# A minibinder for a bacterial RRXRR domain-containing protein

The target is an RRXRR domain-containing protein from bacteria.

Target sequence: MPARRLLVNTTKRRKPLDEAERQRIKIEIDQFYARRRRIQVRQKQREHAARIRYPAGILVGITSCHFKEQVCLWVLSIEPNRGVPFDEDYAICGIDATGGYTRSVAVSIKHGTRVELIP

Starting binder sequence: SDDDDKVVITITQNGDVYFLTLYLDDDDDDYMEYQIINFLKNIPPTPKPKITVISKNPKLLKKAKSMALKVYFTELAIMLQ

Here is the predicted structure of the unmutated complex.
Amino acid sequence: MPARRLLVNTTKRRKPLDEAERQRIKIEIDQFYARRRRIQVRQKQREHAARIRYPAGILVGITSCHFKEQVCLWVLSIEPNRGVPFDEDYAICGIDATGGYTRSVAVSIKHGTRVELIP
Amino acid sequence: SDDDDKVVITITQNGDVYFLTLYLDDDDDDYMEYQIINFLKNIPPTPKPKITVISKNPKLLKKAKSMALKVYFTELAIMLQ
């Protein structure tokens, strides 16, 4: 059993922030959340492109490190990332060509999900 | 009192314990958020930590807990991208 590590960060009681410090802090907070917003914009752009590329009724093959075999779907819709897991760009909702049931398959370009049209 | 402006945020992860103690006045939401951001950036966002917030001030406790969760999930999203 590893030893518990105790890391302590204690702020001291402080004088009121002046206006310059308040603005710097606001900028740093804004920059932190702007990183997340840029990710969301990129994900939305990828979703939009997927709606054009994979219209309902076509057959796609999906490969990923999470699947041993290619998953083949008759596309029903492209769905937005719901935020969990946060690394997904969009999902393909479709009918599994092997099993005939409806399923949703997440696409993450960063994690190497590849989608190809099946003629 | 001084205890009414105090909040302690505790992160437990893989047997490690991290503490952030803040002393805040009524209008320090930006300062609180800034301090939480800097605290959490130094803690790996995985595996999922246990986040515990302790304060004698119920309004401050609720605000700090909500803010800590918002920052944590933002950092997680950034890291996983």
């Amino acid at each position: 059993m590893p030893a518990r590590r105790l890391l302590v960060n204690t702020t001291k009681r402080r004088k009121p922030l002046d206006e310059a410090e308040r603005q710097r802090i606001k900028i740093e907070i804004d920059q932190f959340y702007a990183r997340r917003r840029r990710i969301q914009v990129r994900q939305k752009q990828r979703e939009h492109a997927a709606r054009i590329r994979y219209p309902a009724g076509i057959l796609v093959g999906i490969t990923s490190c999470h699947f041993k075999e290619q998953v083949c779907l008759w596309v029903l819709s492209i769905e937005p990332n719901r935020g969990v897991p946060f690394d997904e760009d969009y999902a393909i909702c479709g009918i599994d060509a092997t099993g005939g049931y409806t399923r949703s398959v997440a696409v993450s370009i960063k994690h190497g999900t590849r989608v190809e049209l099946i003629p | 009192s001084d205890d009414d402006d105090k909040v302690v945020i505790t992160i437990t992860q893989n047997g490690d314990v991290y503490f952030l103690t803040l002393y805040l006045d009524d209008d320090d939401d930006d300062y609180m958020e800034y301090q939480i951001i800097n605290f959490l950036k130094n803690i790996p966002p995985t595996p999922k930590p246990k986040i515990t917030v302790i304060s004698k001030n119920p309004k401050l406790l609720k605000k700090a807990k909500s803010m800590a969760l918002k920052v944590y999930f933002t950092e997680l999203a950034i890291m996983l991208q």

Every structure and every effect on binding described here is a computed prediction rather than a measurement.

## The binder's helices and second strand

The first mutant introduces F39P and E75Q into the starting binder, which serves as the parent until a mutant improves on it. Binder Phe39, in the first helix, grazes target Asn9, and Glu75, in the second helix, grazes target Phe32. The pair is expected to reduce affinity greatly and is discarded. The mutant cannot be placed reliably on the target, so its contacts are unknown. Proline lacks the amide hydrogen that helical hydrogen bonding needs, making a damaged first helix a plausible cause.

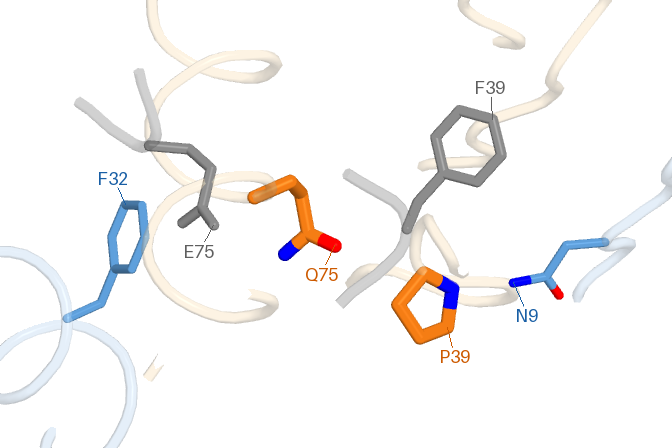
F39P and E75Q laid onto the parent's pose near target Asn9 and Phe32, with old side chains gray, new ones orange and target residues blue. In every panel, a dashed line is a polar contact in that particular model; a bond that most other predictions lack is treated as absent in the text.

Y18W changes a second-strand tyrosine lying against target Leu7, while V71P changes a second-helix valine against target Phe32. Together they are expected to reduce affinity. Both contacts survive, Trp18 also reaches target Arg5, and the Pro71 backbone hydrogen-bonds to target Arg36. However, the binder shifts, exchanging contacts with target Val8, Thr10 and Ile29 for others with Arg22 and Ile25. Proline may again distort a helix, and the parent stays.

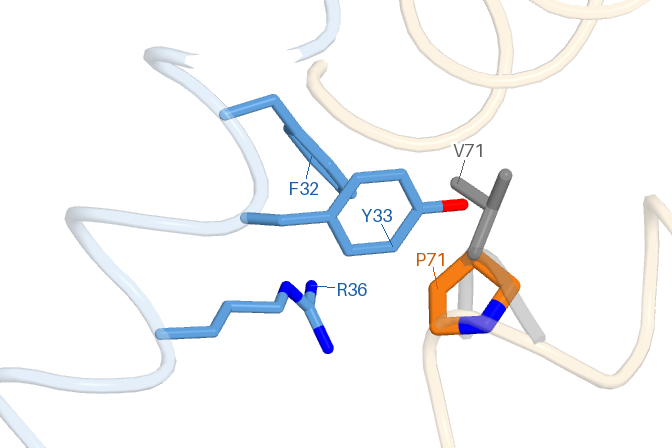
V71P beside target Phe32, Tyr33 and Arg36, with the parent laid onto the mutant's pose.

The next mutant combines L20Q and I78M. Binder Leu20, on the strand, touches target Asn9, and Ile78, in the second helix, sits against target Phe32, Arg35 and Ile39. A large reduction in affinity is expected, so neither is kept. The new side chains hold those contacts, and Met78 adds target Arg36, but binder Phe19 and Thr21 lose their backbone hydrogen bonds to target Asn9. Loosened strand pairing may contribute to the loss.

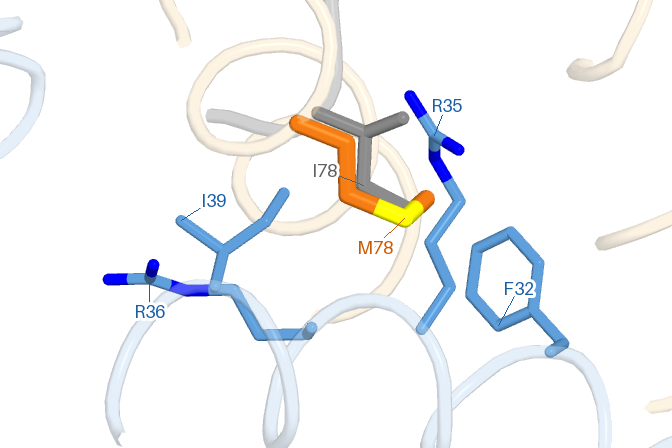
I78M among target Phe32, Arg35, Arg36 and Ile39.

L22I alters a strand leucine touching target Thr11, and Y31K replaces a first-helix tyrosine resting on target Arg14 and Leu17. This mutant is expected to reduce affinity sharply and is dropped. Ile22 finds no lasting partner, Lys31 keeps only target Leu17, and the binder moves, losing a backbone bond to target Leu7. Replacing a broad ring with a positive charge probably suits this arginine-rich region poorly, though either mutation could be responsible.

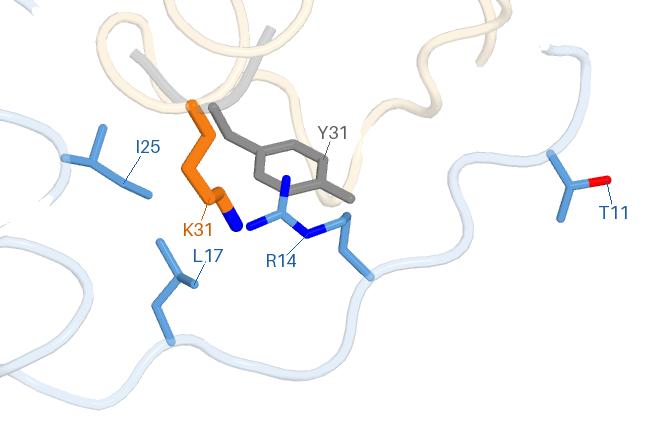
Y31K with target Thr11, Arg14, Leu17 and Ile25.

F73L and I78M both lie in the second helix, where Phe73 meets target Phe86 and Ile78 meets target Phe32, Arg35 and Ile39. The expected result is reduced affinity, leaving the parent in place. Met78 again adds target Arg36, whereas Leu73 makes no persistent contact. Leucine may be too small to reach the target loop, but methionine's greater flexibility could also carry a cost.

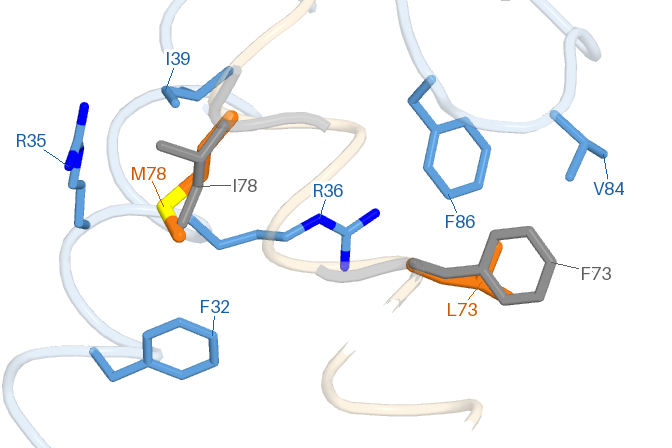
I78M and F73L with target Phe32, Arg35, Arg36, Ile39, Val84 and Phe86.

## Strand position 19 and the rim of the interface

F19D is paired with I78V. Binder Phe19 touches target Leu6 and Val8 and forms backbone hydrogen bonds with Leu7 and Asn9, while Ile78 faces the target helix around Arg35. Expected affinity is essentially unchanged, and the parent is retained. Asp19 only brushes the target strand. Val78 loses target Phe32, but binder Glu75 settles against that ring and forms a salt bridge with target Arg35. These gains may offset the losses, or Phe19 may simply contribute little.

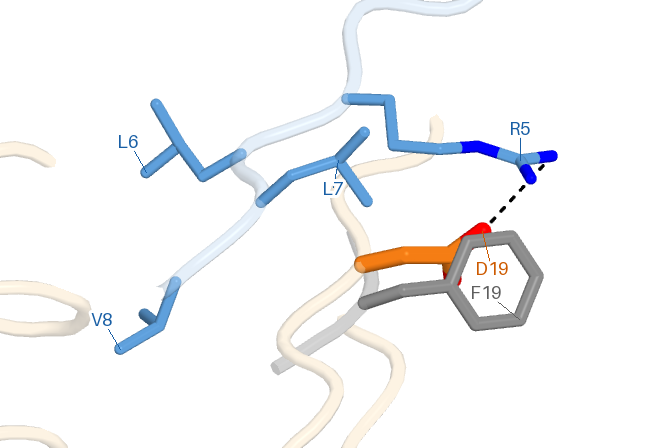
F19D alongside target Arg5, Leu6, Leu7 and Val8.

In the F39H and K70V mutant, the replaced residues are the first-helix phenylalanine that skims target Asn9 and a second-helix lysine leaning on target Tyr33. No appreciable change in affinity is expected, and neither is adopted. His39 has no stable target contact, while Val70 still meets Tyr33. That contact probably relies on the carbon portion of the side chain more than on charge.

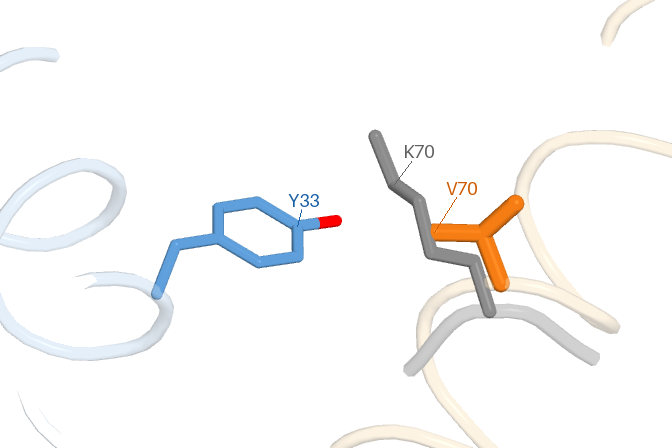
K70V next to target Tyr33.

D2E lengthens a loop residue whose backbone hydrogen-bonds to target Arg13, and F19W enlarges the ring beside target Leu6 and Val8. Affinity is expected to stay about level, so the parent remains. Glu2 disengages, and Trp19 keeps only the contact with target Leu6 and the backbone bond to Leu7. The lost interactions seem dispensable, although new contacts elsewhere, including binder Glu75 with target Phe32, may compensate.

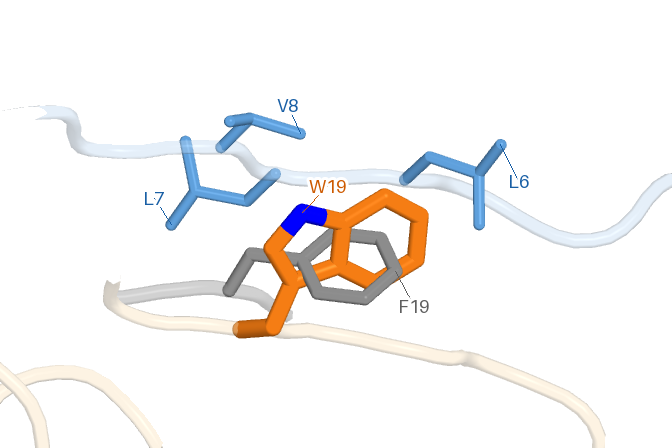
F19W beside target Leu6, Leu7 and Val8.

F19Q changes the same strand residue alongside Q81I, at the binder's C terminus, where glutamine touches target Ile39 and makes a backbone hydrogen bond to Lys110. The combination is expected to reduce affinity and is set aside. Ile81 preserves both interactions, while the Gln19 backbone now pairs with target Val8 and Thr10, a slip of one residue. The contacts do not settle the cause, but the tolerance of position 19 so far casts some suspicion on Ile81.

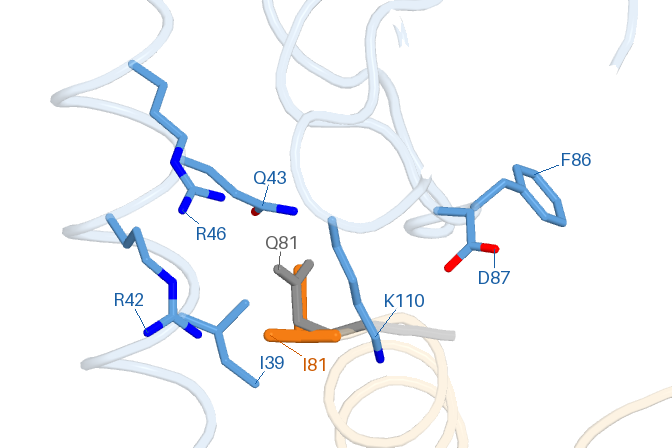
Q81I with target Ile39, Arg42, Gln43, Arg46, Phe86, Asp87 and Lys110.

## Along the target's long helix

E75Q and A77L sit in the binder's second helix. Glu75 makes only glancing contact with target Phe32, and Ala77 lies between target Arg36 and Phe86. This mutant is expected to enhance affinity, and it becomes the parent. Gln75 rests against Phe32, Leu77 keeps alanine's contacts while extending to target Ile39 and Asp87, and binder Leu80 gains target Pro85. Leucine plausibly fills space between the target's helix and loop, though the credit cannot be divided. The presence of E75Q here also points toward proline as the first mutant's problem.

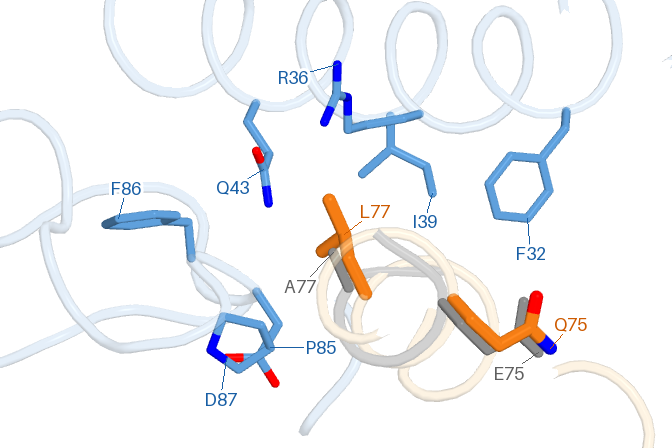
A77L and E75Q with target Phe32, Arg36, Ile39, Gln43, Pro85, Phe86 and Asp87.

On this parent, F19I replaces the ring beside target Leu6 and Val8, and T74S trims a second-helix threonine that touches target Phe32, Tyr33 and Arg36 and hydrogen-bonds to the arginine. The pair is expected to leave affinity much as it is and is not carried forward. Ile19 retains only Val8. Ser74 loses Tyr33 but keeps the rest, suggesting that a small hydroxyl side chain is sufficient there.

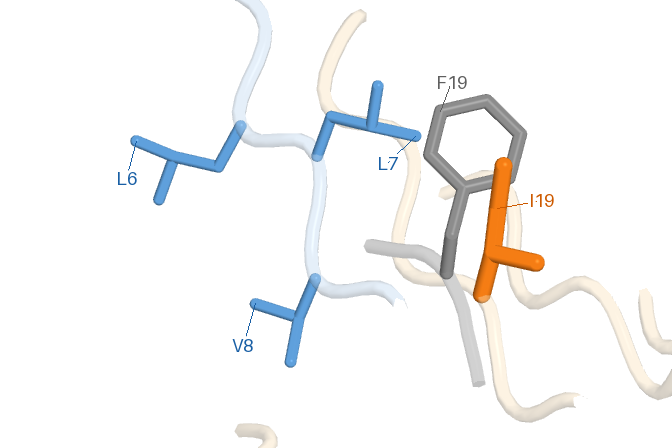
F19I near target Leu6, Leu7 and Val8.

L22E and I37T make two hydrophobic positions polar. Binder Leu22 contacts target Thr11, and Ile37, in the first helix, lies against target Ile29 and Phe32. Expected affinity is greatly reduced, and the mutant is rejected. No dependable arrangement of the complex emerges. Burying polar groups means stripping away their water, which could destabilize the interface or the binder's own fold.

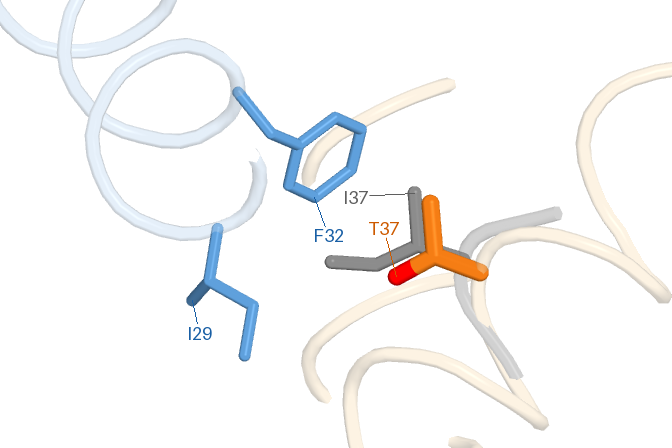
I37T laid onto the parent's pose beside target Ile29 and Phe32.

## The binder's C terminus and the target loops

K70S shortens the lysine on target Tyr33, while L80R replaces a second-helix leucine that touches target Pro85 and Asp87 and bonds through its backbone to His111. The expected effect on affinity is neutral, so the parent stands. Ser70 only skims target Tyr33 and Arg36. Arg80 gives up Pro85 but forms a salt bridge with Asp87, perhaps trading nonpolar contact for a comparable charge attraction.

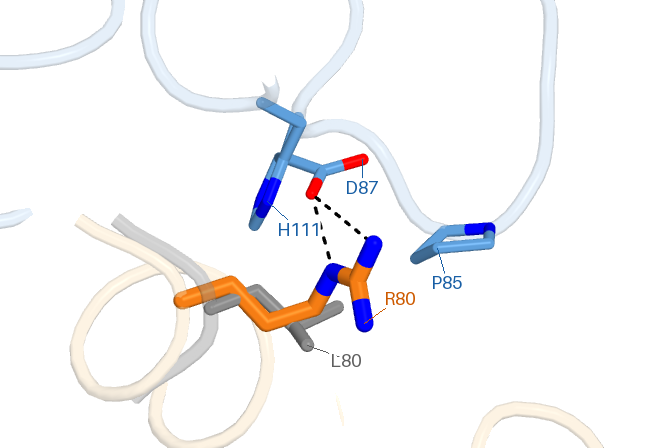
L80R with target Pro85, Asp87 and His111.

D5N and Q81Y alter opposite ends of the binder. Asp5 forms a salt bridge with target Arg13, while Gln81 touches target Ile39 and hydrogen-bonds to Arg42 and, through its backbone, Lys110. Enhanced affinity is expected, and both mutations pass into a new parent. Asn5 has no lasting target contact. Tyr81 lies against target Ile39, Arg42, Gln43, Asp87 and Asp89, hydrogen-bonds to Arg46 and Asp89, and keeps the Lys110 bond. A broad ring tipped with a hydroxyl seems suited to this partly nonpolar, partly charged site, although a contribution from D5N cannot be excluded.

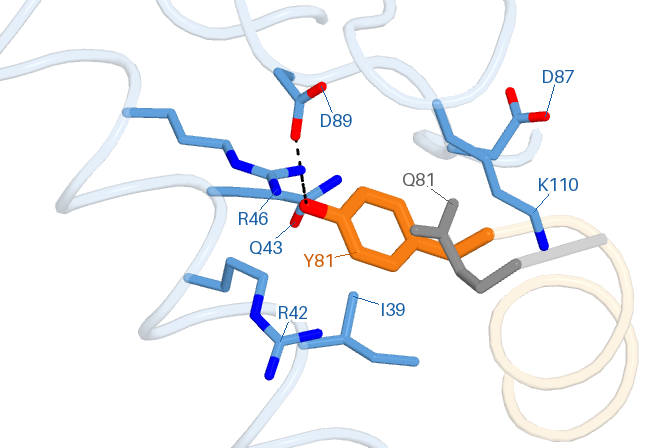
Q81Y among target Ile39, Arg42, Gln43, Arg46, Asp87, Asp89 and Lys110.

F73K replaces a ring that now touches target Val84, and Y81Q removes the tyrosine spanning target Ile39 and Asp89. These mutations are expected to reduce affinity and are not kept. Lys73 loses hold of the target. Gln81 hydrogen-bonds to target Arg42 and the Asp87 backbone, but no longer reaches Gln43, Arg46 or Asp89. The loss of either aromatic side chain could account for the result.

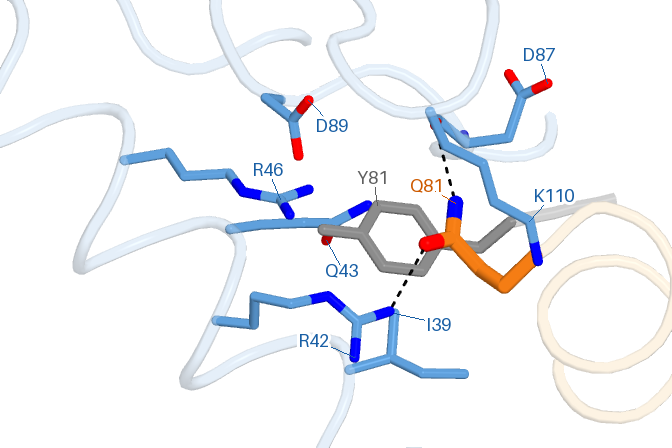
Y81Q with target Ile39, Arg42, Gln43, Arg46, Asp87, Asp89 and Lys110.

Another mutant joins Y81Q to L80Q, changing the same tyrosine and the neighboring leucine on target Pro85 and Asp87. A reduction in affinity is expected, and the parent is unchanged. Gln80 keeps Asp87 and gains a backbone bond to target Lys110 but leaves Pro85, while Gln81 again misses target Arg46 and Asp89. Since the Arg80 mutant loses Pro85 without evident penalty, the missing tyrosine is the likelier cause.

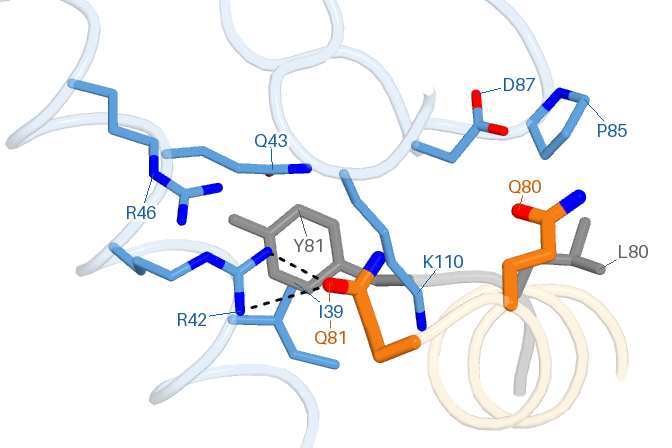
Y81Q and L80Q with target Ile39, Arg42, Gln43, Arg46, Pro85, Asp87 and Lys110.

I78M and L80F exchange one hydrophobic residue for another at two sites: Ile78, now against target Phe32 and Arg35, and Leu80, against target Pro85 and Asp87. The pair is expected to reduce affinity and is discarded. Met78 adds target Ile39, while Phe80 keeps Asp87, loses Pro85 and makes a backbone bond to target His111. These contacts offer no clear explanation. Every mutant containing Met78 fares worse, hinting that a compact, branched side chain fits better, but I78M is never tested alone.

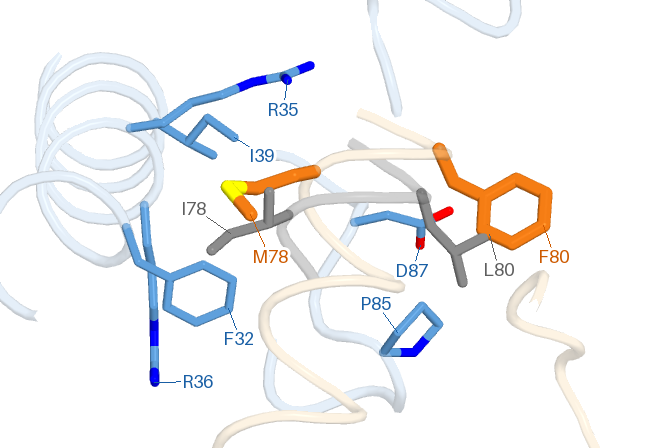
I78M and L80F with target Phe32, Arg35, Arg36, Ile39, Pro85 and Asp87.

## The interface as a whole

The best design carries D5N, E75Q, A77L and Q81Y. Together they are expected to enhance affinity greatly over the starting binder, and the interface is predicted with confidence.

Final binder sequence: SDDDNKVVITITQNGDVYFLTLYLDDDDDDYMEYQIINFLKNIPPTPKPKITVISKNPKLLKKAKSMALKVYFTQLLIMLY

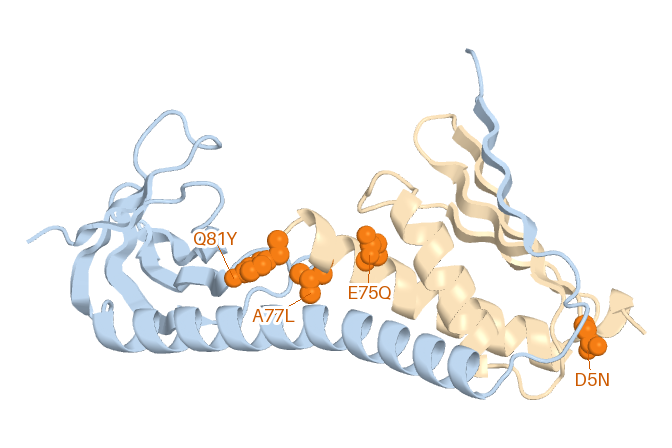
The final complex, with the target pale blue, the binder pale orange and the side chains that differ from the start as orange spheres.

The predictions favor a binder that covers the nonpolar face of the target's long helix, formed by Ile29, Phe32, Tyr33 and Ile39. Binder Tyr34, Ile37, Val71, Thr74 and Ile78 supply much of that cover, with a small hydroxyl residue suitable at 74 and isoleucine or valine at 78. Neutral glutamine at 75 and leucine at 77 are favored as a pair. Tyrosine at 81, offering both a ring and a hydrogen-bonding tip, appears best suited to the site around target Arg46 and Asp89.

The predictions also favor keeping binder Leu20, Leu22 and the aromatic Tyr31 and Phe73, whereas positions 19 and 70 accept varied side chains and position 80 accepts leucine or arginine. They disfavor mutants with proline in a helix, methionine at 78, lysine at 31, or polar replacements at 20, 22 and 37. Because the mutations come in pairs, each preference for an individual residue remains an inference.